Shaping a nanobody to the loops of a cupredoxin-like protein

A phenylalanine, set between an aspartate and a histidine in a surface loop, is the landmark of this binding site. It belongs to our target, an EfeO-type cupredoxin-like domain-containing protein from Nitrosomonadales, and the binder is a nanobody. Every structure and outcome here, however believable, is computed rather than measured.

Target sequence: MKISLLLLTWAYLGLVTISMTVSAAPNEISREQQARKPITVTIDAFQFQPDEIMIKRGQSIIFINKDEVPHTVTPDKNRHFIPSGIIKGGEQHEVLFESVGVQDYSCDFHPSMRGRVIVK

Starting nanobody: DVQLVESGGGVVQPGGSLRLSCVASGYISDIFMMGWYRQAPGKEREKVAHILSDGEINYADSAKGRFTISRDESKNTVYLQMNSLRPEDTAAYYCRAITFRGGDDYWGQGTLVTVSS

The two are predicted to dock like this:
Amino acid sequence: MKISLLLLTWAYLGLVTISMTVSAAPNEISREQQARKPITVTIDAFQFQPDEIMIKRGQSIIFINKDEVPHTVTPDKNRHFIPSGIIKGGEQHEVLFESVGVQDYSCDFHPSMRGRVIVK
Amino acid sequence: DVQLVESGGGVVQPGGSLRLSCVASGYISDIFMMGWYRQAPGKEREKVAHILSDGEINYADSAKGRFTISRDESKNTVYLQMNSLRPEDTAAYYCRAITFRGGDDYWGQGTLVTVSS
Repeated sequence: MKISLLLLTWAYLGLVTISMTVSAAPNEISREQQARKPITVTIDAFQFQPDEIMIKRGQSIIFINKDEVPHTVTPDKNRHFIPSGIIKGGEQHEVLFESVGVQDYSCDFHPSMRGRVIVK
Repeated sequence: DVQLVESGGGVVQPGGSLRLSCVASGYISDIFMMGWYRQAPGKEREKVAHILSDGEINYADSAKGRFTISRDESKNTVYLQMNSLRPEDTAAYYCRAITFRGGDDYWGQGTLVTVSS
């Protein structure tokens, strides 16, 4: 009873849990993740997404590079925040924003890649 | 490993010209960017120009109209043609390379440019 039921239920749960993990719990994890998620900007297809975001003073943004090439998050004015440096393809970097106001930035390698953080 | 060797620095009078060369060797197949940077006495190092592997070029404002970056892919060499040189162009000039996948950052030893009468 115990070993054969456990083996049968394990094999069934293996197949059902593959199906159930796709269908059974995605909304709860997604909601909880969204509620506690850090502030992020995605770098994808040579664009910052979103390219404009509003945050509170002293908050950080995690820049996630989904491109294969390196990028940077470099302030257009050096006094505003500490630049990310090189963010390798597939990597991420946290940038702290302490100065109130509009913080324009770009990629050092691709100057047409522009973004804006509005710090309040 | 990438090795960068600069040449072509020297002493020149105002209004003169110099051509800097940077030869890259070693593991060069993964170079994403090559560029020229300079550091004048008492100043921070600043970009002069860069060229990306796809051929995209960017110049600092101080270089526009007077300096030209170019690349000879067959020699793995990047050039900086400097025309109409001024005393404020006096600096150590450094070649830089950044690799595509590794994002590794390589610098040459520098070559000195002195613009004086």

Numbering runs sequentially along each chain, with no antibody scheme. The landmark is the target's Phe109, and the site also takes in Glu68, Val69, Pro70, Ile86, Lys88, Asp108, His110 and Pro111. At the start, the nanobody's Phe32 (CDR1), His50 (CDR2) and Ile98 (CDR3) all meet Phe109. Each round swaps one or two nanobody residues in the incumbent, the best design so far, and compares the result with it.

Round 1. Q: In short, what is the expected effect of Phe32Leu on binding? A: It is expected to diminish binding. Phe32 rests against the target's Pro70 and Phe109, and with leucine there the nanobody cannot be placed reliably. Leucine is still hydrophobic, so the likely loss is the broad, flat face that an aromatic ring offers those two rings. The starting design stays.

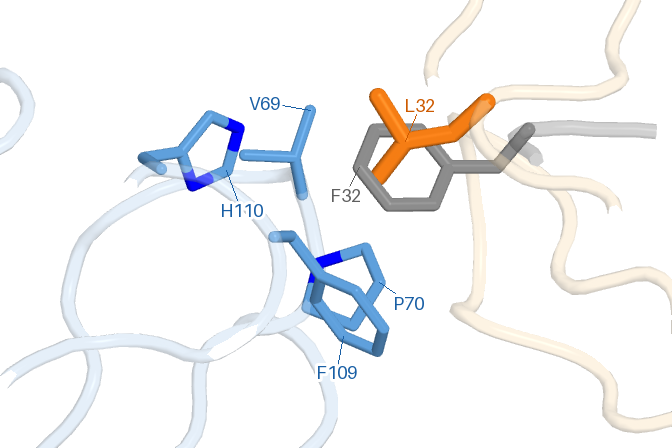
Phe32Leu beside target Val69, Pro70, Phe109 and His110, with the old side chain gray, the new one orange and target residues blue. Dashes in these pictures mark polar contacts in a single prediction; a bond that most other predictions lack is treated as absent in the text.

Round 2. Q: Should I worry about Leu52Met? A: Yes, binding is predicted to worsen. Leu52, in CDR2, only grazes the target's Phe109 and His110, yet the methionine variant has no trustworthy binding position. So light a contact doesn't explain the result, though leucine's particular shape may matter. The swap is dropped.

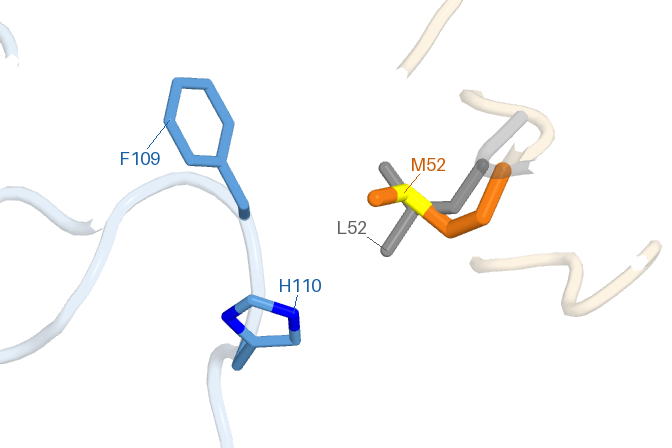
Leu52Met beside target Phe109 and His110.

Round 3. Q: Do Phe32Tyr and Leu52Ile together improve or worsen binding? A: They worsen it, in the prediction. Tyrosine adds a hydroxyl to the ring that meets the target's Pro70 and Phe109, while isoleucine moves the branch at position 52 closer to the backbone. The resulting complex is too uncertain to read, and either swap could be responsible. Neither is kept.

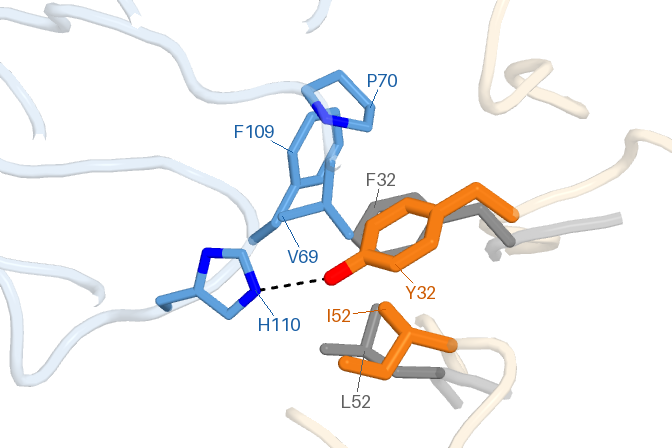
Phe32Tyr and Leu52Ile beside target Val69, Pro70, Phe109 and His110.

Round 4. Q: Does Asn58Val make the nanobody stickier? A: Yes, it is predicted to be stickier. This CDR2 position lies against the target's Pro111 both before and after. Proline's ring offers a polar amide no hydrogen-bonding partner, so a small hydrocarbon side chain is plausibly the better match. The Val58 design becomes the incumbent.

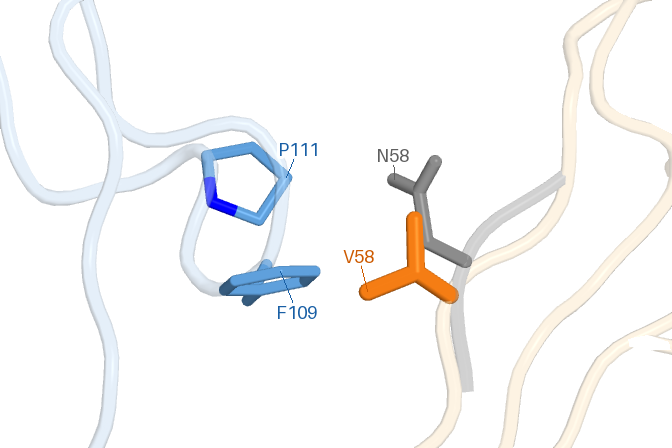
Asn58Val beside target Phe109 and Pro111.

Round 5. Q: Does pairing Phe100Leu with Arg101His compromise recognition of the target? A: No, predicted recognition improves. In CDR3, Leu100 takes over phenylalanine's contact with the target's Val69. Arg101 only brushes the target's Lys88, and His101 makes no lasting contact, while the nanobody's Asp105 now settles against target Ile86. A trimmer fit at Val69 could help, as could less positive charge near Lys88, but the effects can't be separated. Both swaps carry forward.

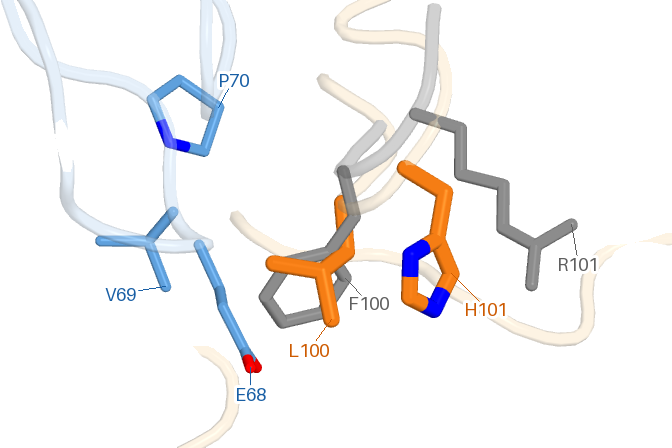
Phe100Leu and Arg101His beside target Glu68, Val69 and Pro70.

Round 6. Q: At a best estimate, does Gly102Gln strengthen, weaken or preserve binding? A: It roughly preserves it, by this estimate. Gly102 hydrogen-bonds to the target's Lys88 through its backbone, and Gln102 does the same. A backbone bond needs no particular side chain, which probably explains the indifference. The incumbent keeps its glycine.

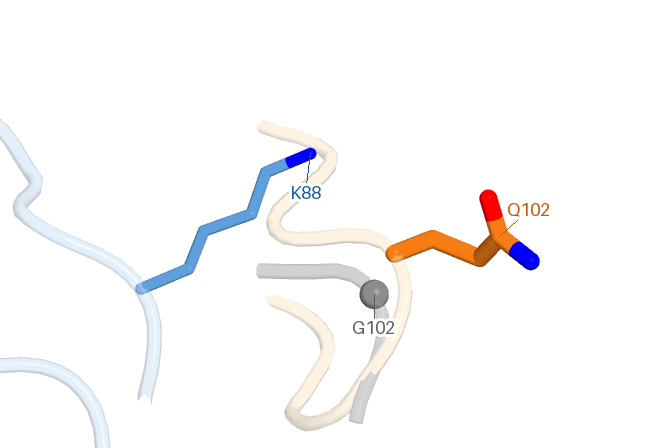
Gly102Gln beside target Lys88.

Round 7. Q: What should we expect from Phe32Tyr with Val58Leu? A: They are expected to diminish binding sharply. By now Phe32 touches the target's Val69, Pro70, Phe109 and His110. Tyrosine keeps those contacts and adds a hydrogen bond to His110, while Leu58 still meets Pro111. The contacts don't account for the drop, and neither swap can be singled out, but an extra hydrogen bond is evidently no guarantee. Both are discarded.

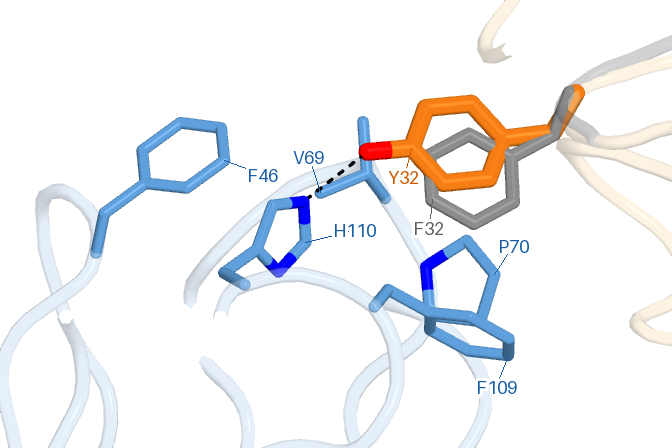
Phe32Tyr beside target Phe46, Val69, Pro70, Phe109 and His110.

Round 8. Q: Is Leu52Pro cause for concern? A: Yes, binding is predicted to get much worse. Leucine's light touch on the target's Phe109 and His110 gives way to a complex with no dependable arrangement. Proline restricts the backbone and removes its amide hydrogen, which may distort CDR2. Since methionine also fares poorly, simply losing leucine's shape may contribute. Leu52 stays.

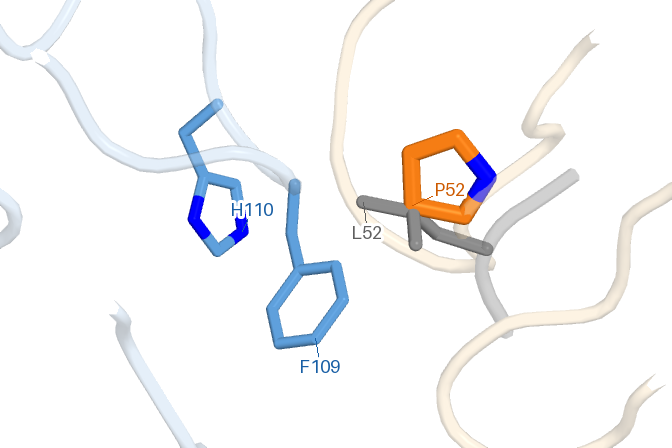
Leu52Pro beside target Phe109 and His110.

Round 9. Q: Is binding better or worse with Phe32Tyr and His50Gln? A: Far worse, according to the prediction. In the incumbent, His50 leans on the target's Phe109 and hydrogen-bonds to its backbone. Glutamine can form hydrogen bonds but has no ring, and tyrosine alters a second residue touching Phe109. No convincing docking emerges, the blame can't be divided, and both swaps are set aside.

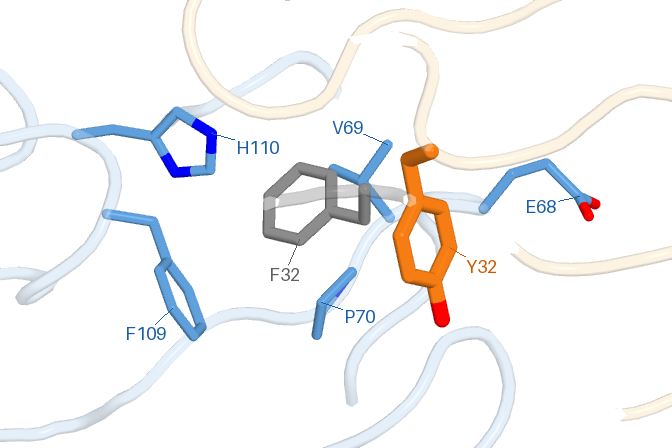
Phe32Tyr beside target Glu68, Val69, Pro70, Phe109 and His110.

Round 10. Q: Does Glu56Ala give a stickier binder? A: No, it is modelled as about equally sticky. Glu56, in CDR2, just skims the target's His110, and alanine has no consistent contact at all. Removing the charge changes little, suggesting that this position is peripheral. The incumbent stands.

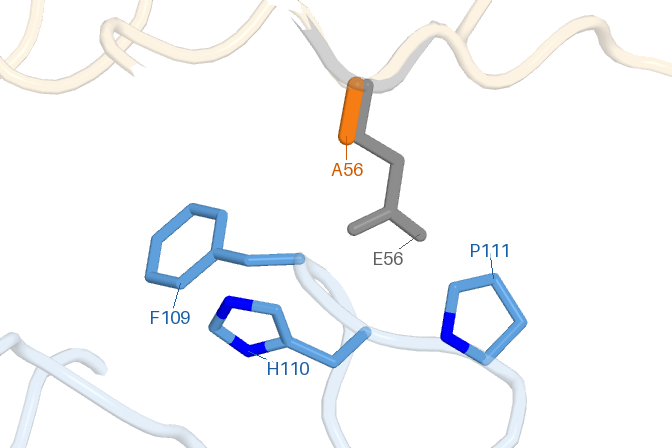
Glu56Ala beside target Phe109, His110 and Pro111.

Round 11. Q: Does recognition suffer with Ile98Val and Gly103Asp? A: No, predicted recognition is essentially unaffected. Val98, a carbon shorter than isoleucine, still reaches the target's Ile86 and Phe109. Gly103 lightly touches target Ile86 and Lys88, while Asp103 only grazes Lys88 and forms no salt bridge despite the opposite charges. Both swaps may be harmless, or their effects may cancel. Neither is adopted.

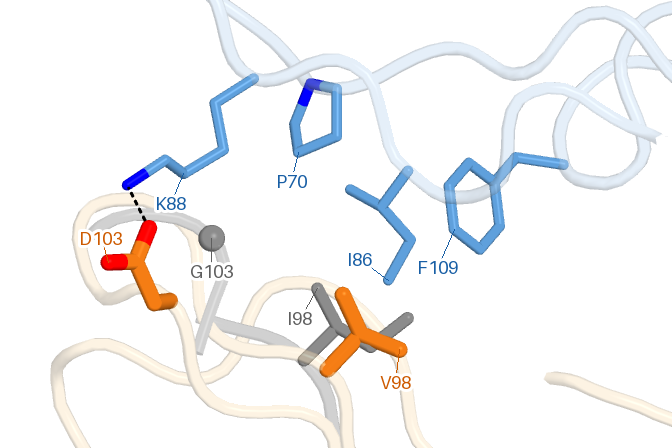
Ile98Val and Gly103Asp beside target Pro70, Ile86, Lys88 and Phe109.

Round 12. Q: What is the best estimate for Phe32Leu combined with Leu52Ile? A: Binding weakens greatly, by this estimate. The pair removes the aromatic ring that spans the target's Val69, Pro70, Phe109 and His110 and reshapes another neighbor of Phe109, leaving the nanobody's placement unresolved. Phe32Leu is unfavorable alone in round 1, so it is a reasonable suspect, but isoleucine's share is unknown. The incumbent holds.

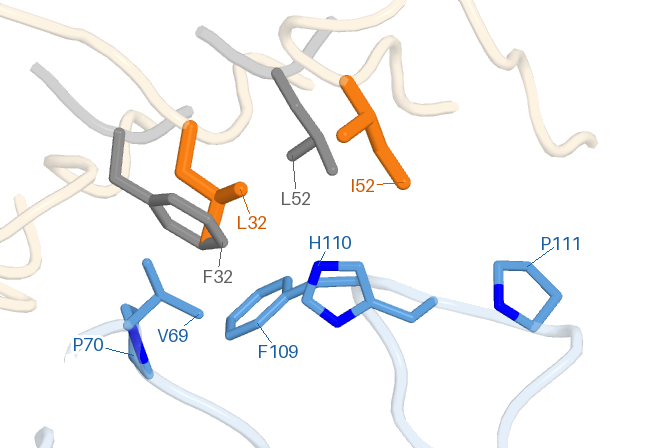
Phe32Leu and Leu52Ile beside target Val69, Pro70, Phe109, His110 and Pro111.

Round 13. Q: Briefly, what do Leu52Lys and Arg96Tyr do to binding? A: They are expected to diminish it severely. Lysine brings a charge to the position beside the target's Phe109 and His110, and tyrosine replaces a CDR3 arginine that is in faint contact with target Ile86. No reliable complex results. That fits the earlier sensitivity of position 52, though Arg96Tyr may also contribute. Both are left behind.

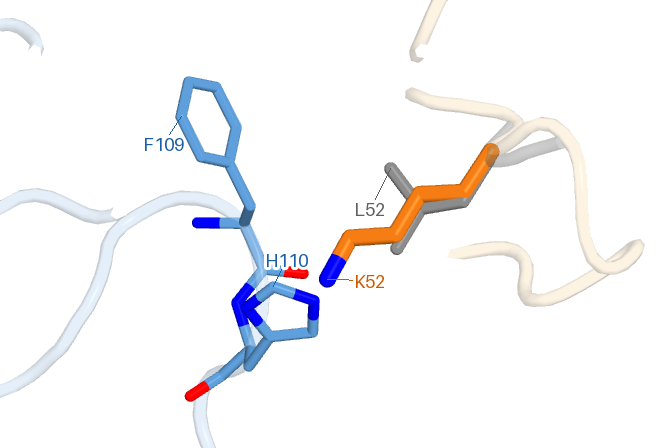
Leu52Lys, laid onto the earlier design's pose, beside target Phe109 and His110.

Round 14. Q: Should Leu100Trp make me nervous? A: Yes, predicted binding falls a long way. Tryptophan still meets the target's Val69, and the nanobody's framework Lys47 gains a salt bridge with target Asp108, but Asp105 loses its contact with target Ile86. That contact is also missing in the earlier Phe100 designs, so a bulky ring here may push CDR3 into a less favorable position. Leu100 remains.

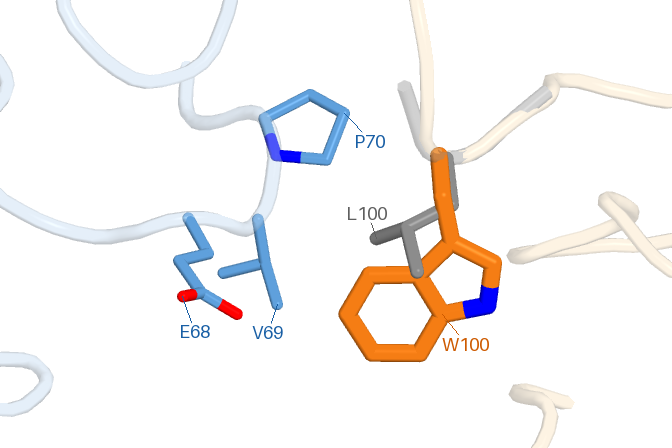
Leu100Trp beside target Glu68, Val69 and Pro70.

Round 15. Q: Do Ile98Asn and Gly103Leu help or hurt binding? A: They hurt it badly, in the prediction. Asparagine puts a polar amide where isoleucine bridges the target's hydrophobic Ile86 and Phe109, and leucine adds bulk near Ile86 and Lys88. The variant finds no credible seat on the target. Burying the amide or crowding the loop could each explain this, and neither swap is retained.

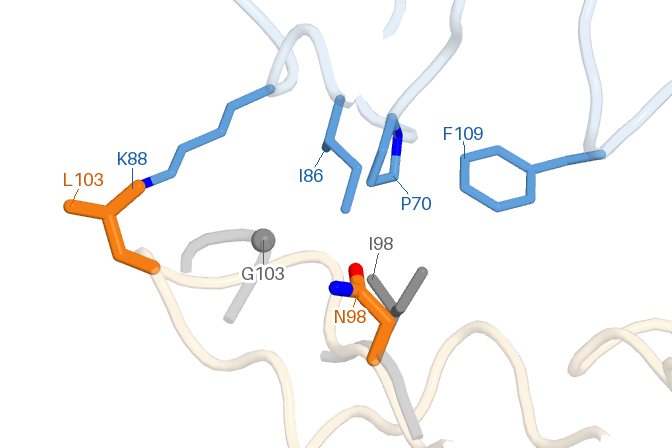
Ile98Asn and Gly103Leu, laid onto the earlier design's pose, beside target Pro70, Ile86, Lys88 and Phe109.

Round 16. Q: Is the nanobody stickier with His50Lys? A: No, it is predicted to be far less sticky. His50 both lies against the target's Phe109 and hydrogen-bonds to its backbone, whereas with lysine the binding position becomes uncertain. A flexible, charged chain probably can't do both jobs as a compact ring does, even with the target's acidic Asp108 nearby. His50 stays.

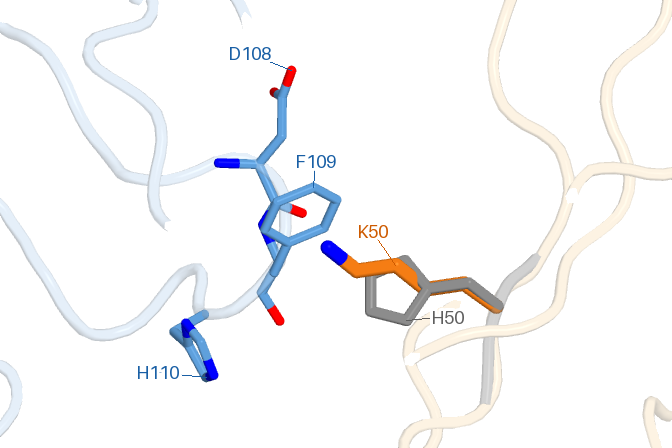
His50Lys, laid onto the earlier design's pose, beside target Asp108, Phe109 and His110.

Round 17. Q: Does Gly103Ala compromise recognition? A: No, predicted recognition improves. Glycine is only in passing contact with the target's Ile86 and Lys88, while alanine sits firmly against Lys88. Its methyl group may fill a small gap along the lysine, and it may also steady CDR3. This variant becomes the incumbent.

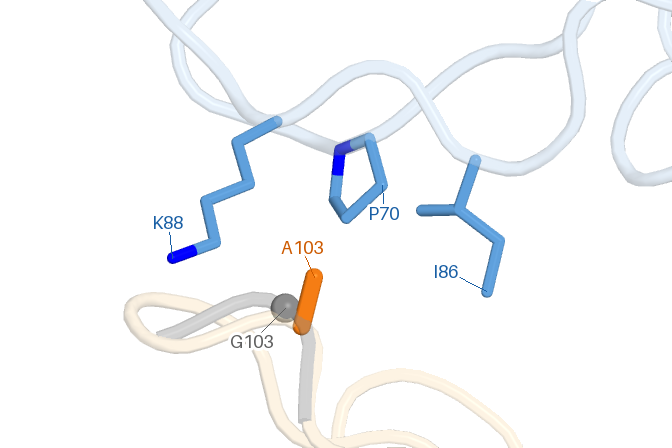
Gly103Ala beside target Pro70, Ile86 and Lys88.

The best design overall carries Asn58Val, Phe100Leu, Arg101His and Gly103Ala. It is predicted to bind far better than the starting nanobody, although confidence in its modelled interface is only moderate.

Final nanobody: DVQLVESGGGVVQPGGSLRLSCVASGYISDIFMMGWYRQAPGKEREKVAHILSDGEIVYADSAKGRFTISRDESKNTVYLQMNSLRPEDTAAYYCRAITLHGADDYWGQGTLVTVSS

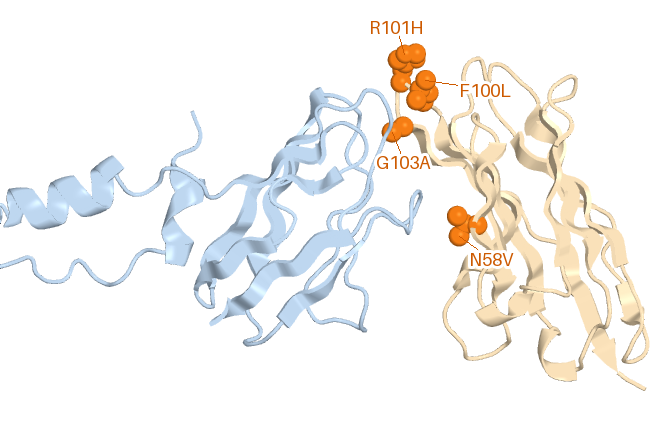
The whole final complex, with the target pale blue, the nanobody pale orange and side chains that differ from the start as orange spheres.

So what does this target want? The predictions favor a close, largely nonpolar surround for its Phe109, supplied in the final nanobody by Phe32, Met33, His50, Leu52 and Ile98. They prefer phenylalanine at 32, histidine at 50 for its ring and hydrogen bond, and leucine at 52. Position 98 appears to suit a branched hydrophobic side chain that also reaches target Ile86.

Around that center they favor modest side chains: Val58 against the target's Pro111, Leu100 (introduced together with His101) against Val69, and Ala103 against Lys88. The nanobody's Asp105 rests on Ile86, its Lys47 hydrogen-bonds to the backbone of Asp108, and its own backbone at 102 bonds to Lys88. The side chains at 56 and 102 look more negotiable.

The predictions argue against leucine at 32, lysine at 50, methionine or proline at 52, and tryptophan at 100. Tyrosine at 32 and asparagine at 98 also deserve caution, though they appear only in paired swaps. On this site, a snug fit seems to count for more than an added hydrogen bond or salt bridge.